User: Which surface of the Paenibacillus spore protease YyaC does this 94-residue minibinder cover?

Target: MGYKKQKEARTLAIREQESRKRKKRDASGLIFFFREIASQHPPEQITFLCIGTDRSTGDALGPLTGSQLLEQGFPHVSGTMPSPCDADNLEARIAEIPAGQIVIAVDACLGPPASLGYFLTADEPLRPAQSVGLNLPAVGHYSLAAIVDVYGPRPYRTLQSTPLHRVMVMAKQIALAAAAGFGMETGKAFQD

Starting binder: PTVTVRVDRIDPDAGFAMLSADDSDGDLWFLVVQYDPDAERYNLHVHDGESDLRWFYVEDENEEPDDPDEVFALVLELAREFLLELIAEAEAAR

Structure prediction before any mutation:
Amino acid sequence: MGYKKQKEARTLAIREQESRKRKKRDASGLIFFFREIASQHPPEQITFLCIGTDRSTGDALGPLTGSQLLEQGFPHVSGTMPSPCDADNLEARIAEIPAGQIVIAVDACLGPPASLGYFLTADEPLRPAQSVGLNLPAVGHYSLAAIVDVYGPRPYRTLQSTPLHRVMVMAKQIALAAAAGFGMETGKAFQD
Amino acid sequence: PTVTVRVDRIDPDAGFAMLSADDSDGDLWFLVVQYDPDAERYNLHVHDGESDLRWFYVEDENEEPDDPDEVFALVLELAREFLLELIAEAEAAR
């Protein structure tokens, strides 16, 4: 069940939270993630929910990705640089998604040093508003978290000072991988 | 063949520590200790170098108020031992 440690009159127990099935991928691995989704759903049935804010370099990953997804021709994107999807409006943005849309959530996260610059994907719903303490029903089928910086004692400060160039590179990698996976014409390039 | 846990970073005032270890195959593991002020408890995040993230929390079965520095020290000792046990369990399953 749990792991316990007792010292003097104090007993601490370790309890496991629900484990999510996630896969760590590089940029080329993201193409396979999106290709699998595209095999089941055309781009017009996909809504990208790109979570973040332009007031933080690390959290700009979402809106930067969203703006580039629009440039690649995806018709349904929530969360862009001119119109970020952040904690203040997340609930309203989710409510605007038409029934039947397949939601791919995109967000930034922190990770261990060996995972910096990688992406975590899951074939599982996003649980919205957990960062604001609400227990809303899960939405969507897929999630993608970009590991933009390393865990530290002050995660909000870390995200505020994350090198913007890395975030921009990672946002571009997501948008180009999505375009390649769904076969969008502007995302196709002859590469060796 | 002895697995040694390293403390890569520590900030007791923030309730934070990053522990790491190489298992017997040379795979790198991390355990991040992080106090959650909203839940008023410590979270432990374990990364085994693959794609999985396992999330744990520390439940304090005592209700008595205590020195935060003493609680953090106990959590850190617990976290170190827990990482070793997780690695040992994973290696035994191979």

Expert: It covers two patches. The binder's fifth strand pairs with the target's Ala13 to Gln17 stretch, in a region rich in lysine and arginine, with the binder's helix alongside. The face of the binder's sheet meets the second patch, around target Pro112, Pro113 and Tyr151 to Arg154. None of these binders has been made or assayed, so structures and outcomes alike are predictions.

User: Take the best design so far as the reference for each round. What does Trp55 to Asp do?

Expert: The modelled interaction gets stronger. On the fifth strand, Asp55 keeps the tryptophan's backbone hydrogen bond and packing with target Gln17 and adds a salt bridge to target Arg22, which binder Leu53 now touches too. An acid plausibly suits this basic surface. The swap enters the reference.

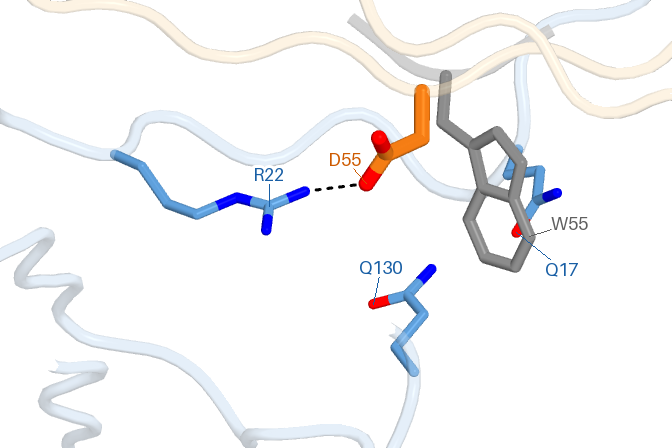
Trp55 to Asp, with the old side chain gray, the new one orange, and target Gln17, Arg22 and Gln130 blue. Dashes in these pictures mark polar contacts in a single prediction; a bond that most other predictions lack is treated as absent in the text.

User: What about Leu78 to Tyr, on the helix?

Expert: The prediction is about level, so leucine stays. Tyrosine hydrogen-bonds to the backbone of target Lys5 and Gln6 but gives up leucine's contact with target Ile14, and binder Glu64 loses a hydrogen bond to target Arg10. The gains and losses may cancel.

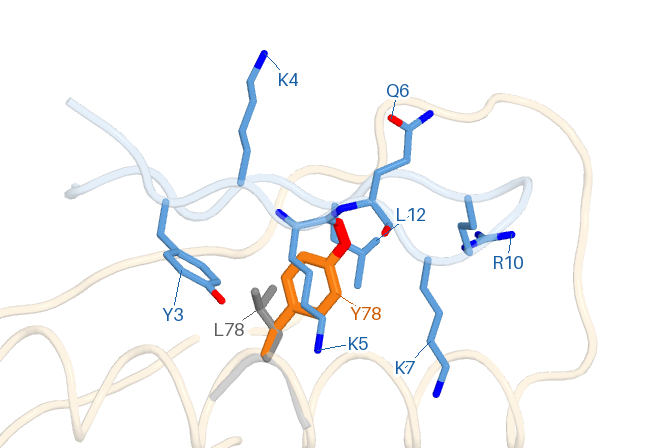
Leu78 to Tyr, with target residues including Lys5, Gln6 and Leu12.

User: And Phe56 to Leu, on the fifth strand?

Expert: The calculation has no real preference, and Phe56 remains. Leucine lies against the same target residues, Ile14, Arg15 and Glu16, so the ring seems dispensable. A backbone hydrogen bond to target Gln17 appears, while binder Asn62 loses one to target Thr11.

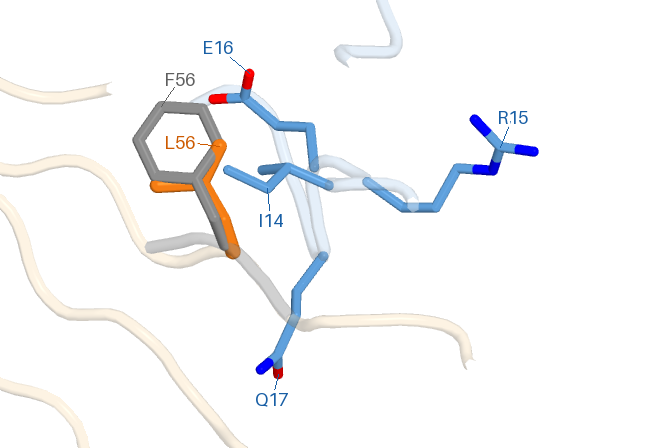
Phe56 to Leu beside target Ile14 through Gln17.

User: How does Phe16 to Thr fare, on the second strand?

Expert: It comes out far behind in the prediction and is dropped. Phenylalanine spans target Tyr151, Gly152 and Pro153, a surface that a small polar side chain probably cannot cover. The variant cannot be placed reliably on the target, so its contacts are uncertain.

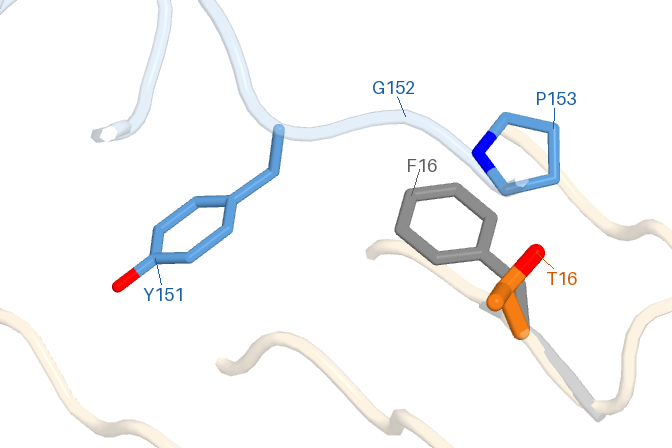
Phe16 to Thr, with the variant laid onto the earlier pose beside target Tyr151, Gly152 and Pro153.

User: What happens with Phe30 to Thr, on the third strand?

Expert: This swap is expected to enhance affinity and is carried forward. Phenylalanine touches target Pro112, Pro113 and Ala114, whereas threonine meets only Pro112. The ring may crowd this spot, but the contacts alone do not explain the gain.

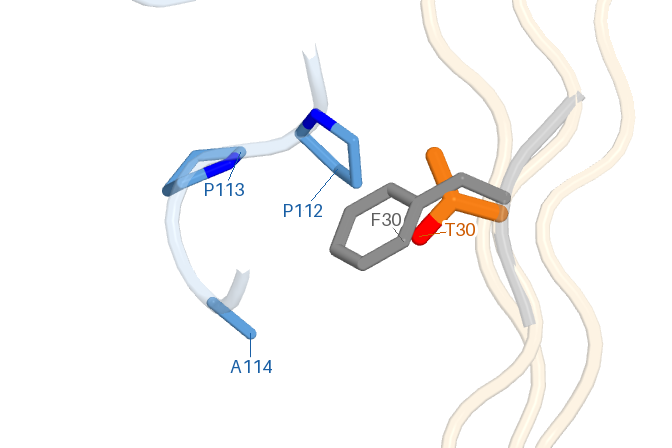
Phe30 to Thr near target Pro112, Pro113 and Ala114.

User: And Ser51 to Gly, on the fifth strand?

Expert: The modelled interaction gets much stronger, so Gly51 joins Asp55 and Thr30 in the reference. Serine rests on target Lys24 and pairs with its backbone, while glycine only grazes Lys24 and Leu120. Binder Asp48 gains a salt bridge to target Lys21, but binder Asp55 loses its bridge to target Arg22, and binder Gln34 leaves target Pro155. That exchange does not obviously explain so large a gain. Perhaps glycine's flexibility lets the nearby chain settle better.

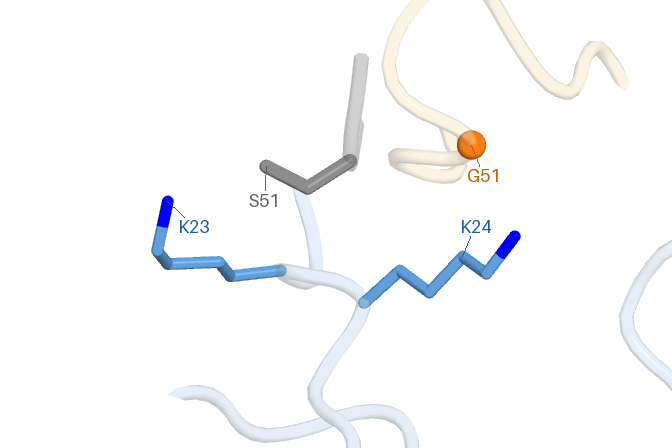
Ser51 to Gly beside target Lys23 and Lys24.

User: What does Glu70 to Asn do on the helix?

Expert: Predicted affinity hardly moves, and the reference stands. Glutamate only brushes target Lys5, and asparagine finds no lasting partner, so this charge appears to contribute little.

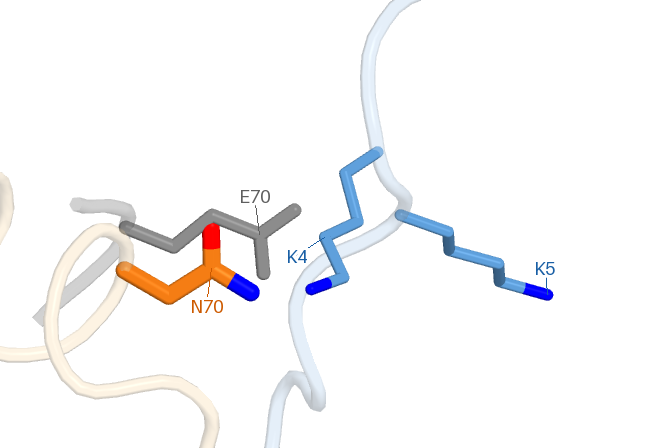
Glu70 to Asn, with target Lys4 and Lys5.

User: How about Leu44 to Asn, on the fourth strand?

Expert: It roughly ties in the prediction, so Leu44 is retained. Leucine sits against target Ile14, which asparagine scarcely reaches. Other binder side chains also cover Ile14, which may cushion the loss.

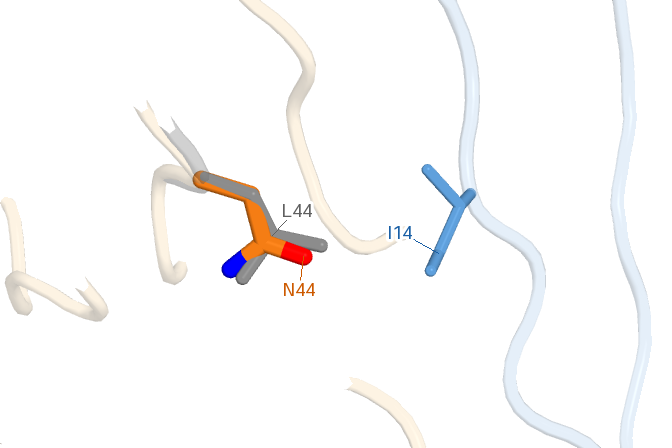
Leu44 to Asn near target Ile14.

User: And Phe82 to Leu, on the helix?

Expert: The modelled interaction is about as strong, and the swap is set aside. Either side chain gives target Ile14 a hydrophobic partner. Elsewhere, binder Leu74 picks up target Leu12, and binder Glu61 loses its salt bridge to target Arg15.

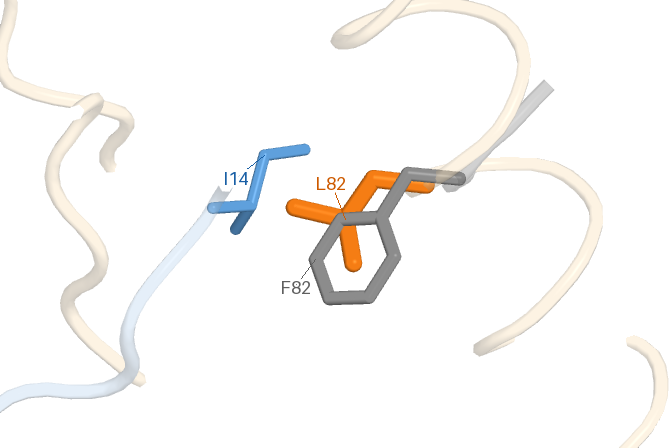
Phe82 to Leu beside target Ile14.

User: What comes of Leu78 to Ile?

Expert: Little change in affinity is expected, so Leu78 stays. In the current reference, leucine contacts target Leu12 and Ile14. Isoleucine keeps both and adds target Tyr3 and Lys5, apparently without benefit.

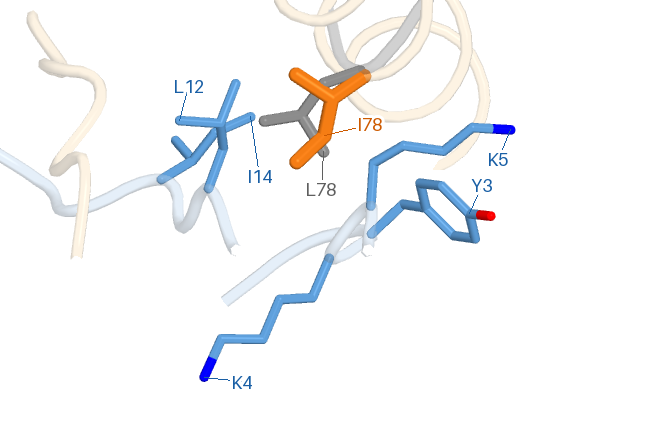
Leu78 to Ile, with target residues including Tyr3, Lys5, Leu12 and Ile14.

User: What about Leu28 to Pro, on the third strand?

Expert: The calculation neither favors nor disfavors it, and it is not kept. Leucine only skims target Ala114, and proline makes no consistent contact. Proline often disrupts strands, but this peripheral site seems to tolerate it.

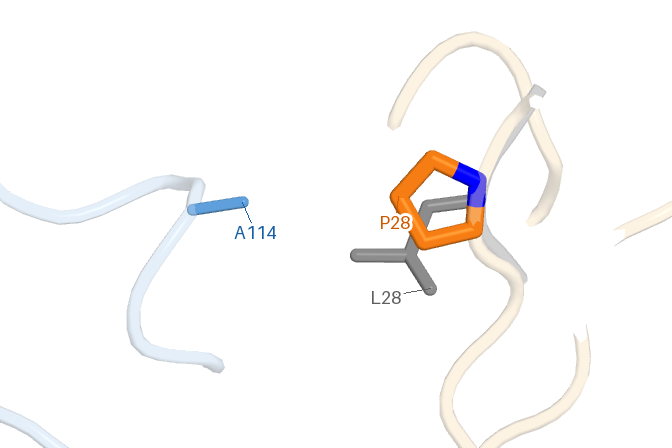
Leu28 to Pro near target Ala114.

User: And Arg54 to Lys, on the fifth strand?

Expert: The two come out about even in the prediction, leaving arginine in place. Both form a salt bridge with target Glu16 and touch target Lys21, suggesting that either positive side chain serves. Lysine adds a hydrogen bond to the backbone of target Ser19, while binder Glu61 loses its bridge to target Arg15.

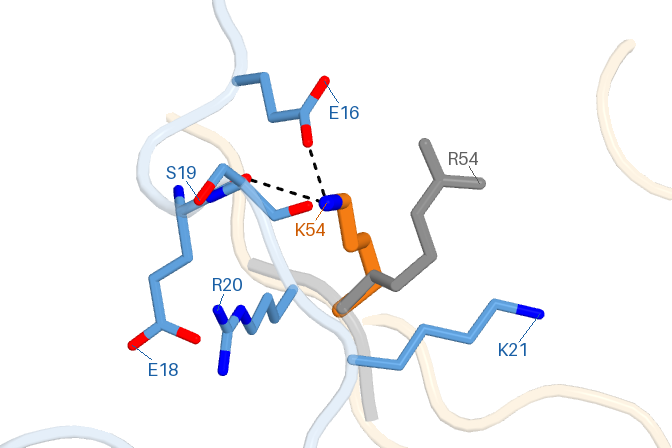
Arg54 to Lys, with target residues including Glu16, Ser19 and Lys21.

User: How does Asn43 to Trp do, on the fourth strand?

Expert: Computed binding is essentially unchanged, so the reference holds. Tryptophan leans on target Gln17, which asparagine hardly reaches, but binder Asp55 stops packing there, so one contact may simply replace another. Binder Glu77 also gains a salt bridge to target Lys7.

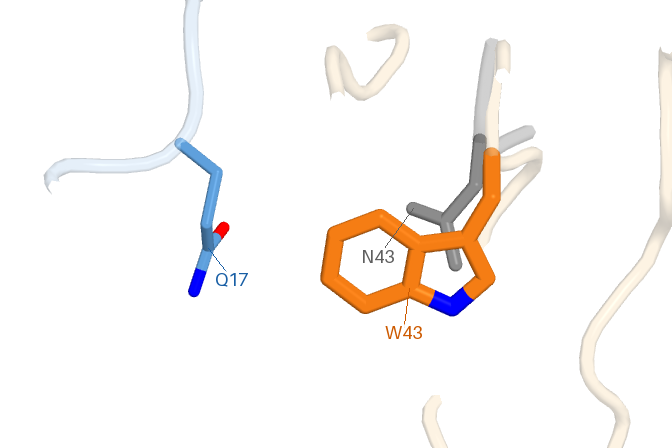
Asn43 to Trp beside target Gln17.

User: And Arg41 to Leu, on the same strand?

Expert: This round is a draw in the calculation, and Arg41 remains. Arginine makes only glancing contact with target Gln17 and leucine makes none that persists, so little seems to be at stake.

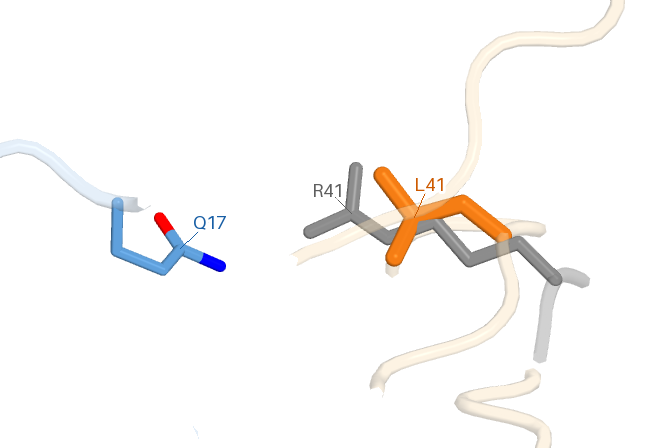
Arg41 to Leu, with target Gln17.

User: What does Glu59 to Ile do on the fifth strand?

Expert: It is expected to reduce affinity sharply and is rejected. Glutamate pairs backbone to backbone with target Ala13 and forms a salt bridge with target Arg15. Isoleucine holds no stable contact, the binder shifts position, and binder Glu61 also loses its bridge to Arg15. The acid may help keep the paired strands aligned.

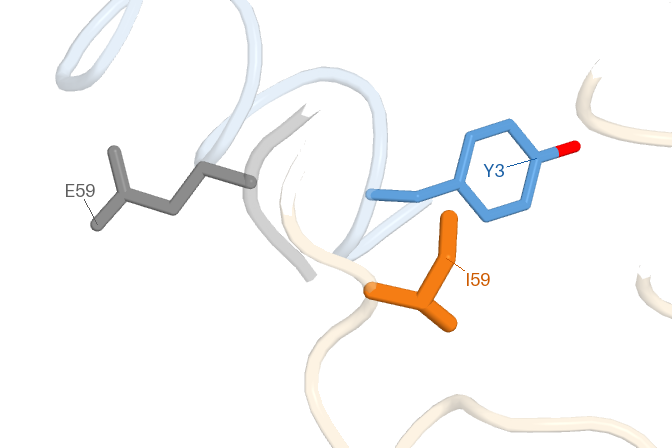
Glu59 to Ile, with the old binder laid onto the new pose and target Tyr3 drawn.

User: How about Phe82 to Tyr?

Expert: Predicted binding stays much the same, and phenylalanine is kept. Both rings rest against target Ile14, and the added hydroxyl has no evident partner on the target.

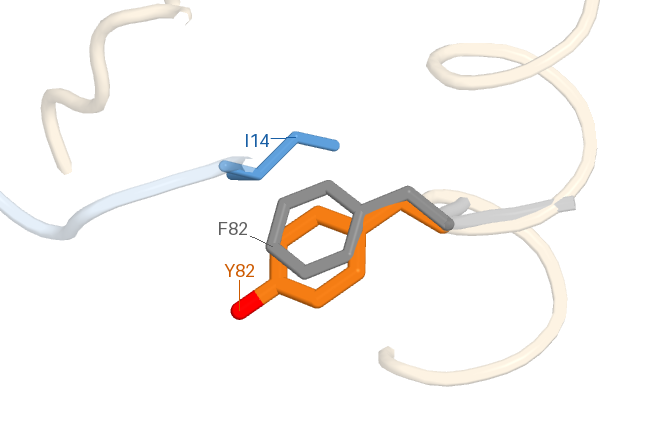
Phe82 to Tyr beside target Ile14.

User: And Phe16 to Leu?

Expert: It is strongly disfavored by the calculation, so Phe16 stays. Of target Tyr151, Gly152 and Pro153, leucine reaches only the glycine. Binder His47 also loses its hydrogen bond and packing with Tyr151, and binder Asp48 its bridge to target Lys21. Together with the threonine result, this suggests that the site needs a broad, flat ring, and that hydrophobicity alone is not enough.

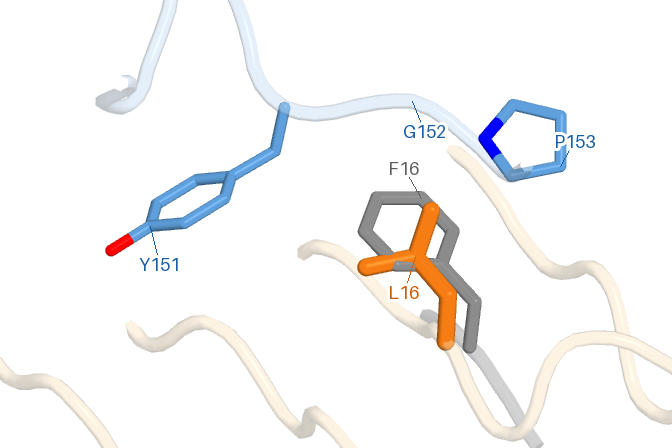
Phe16 to Leu, with target Tyr151, Gly152 and Pro153.

User: Which design is best overall?

Expert: The one combining Trp55 to Asp, Phe30 to Thr and Ser51 to Gly, which comes out far ahead of the start in the prediction and has a confidently modelled interface.

Final binder: PTVTVRVDRIDPDAGFAMLSADDSDGDLWTLVVQYDPDAERYNLHVHDGEGDLRDFYVEDENEEPDDPDEVFALVLELAREFLLELIAEAEAAR

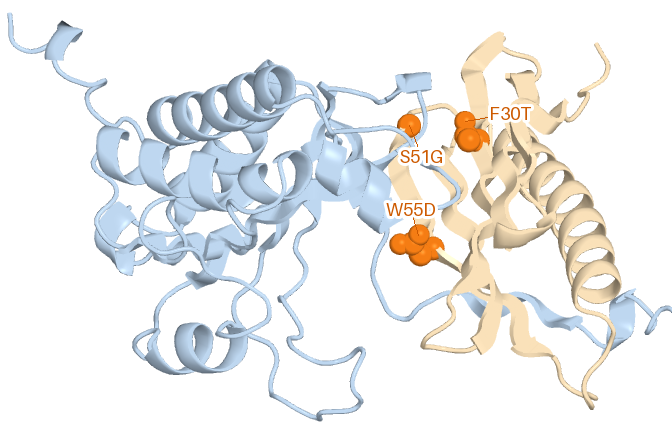
The final complex, with the target pale blue, the binder pale orange and the side chains that differ from the start as orange spheres.

User: So what does this target want from a binder?

Expert: The predictions favor two anchors. One is the aromatic ring of binder Phe16 across target Tyr151 to Pro153. The other is the acidic binder Glu59 facing target Arg15, within a strand paired to the target's backbone. Avoid shrinking the first or putting a hydrophobic residue such as isoleucine at the second.

They also favor smaller residues at three binder positions: glycine at 51, threonine at 30 and aspartate at 55. Bulky rings do worse at the latter two, although Asp55's salt bridge is absent from the final model, so charge may not be the whole explanation there.

Binder positions 56, 78 and 82, around target Leu12 and Ile14, accept each hydrophobic or aromatic replacement tried, and position 54 takes arginine or lysine. Swaps at binder positions 28, 41, 43, 44 and 70 make little computed difference, and extra contacts alone are a poor guide to predicted affinity.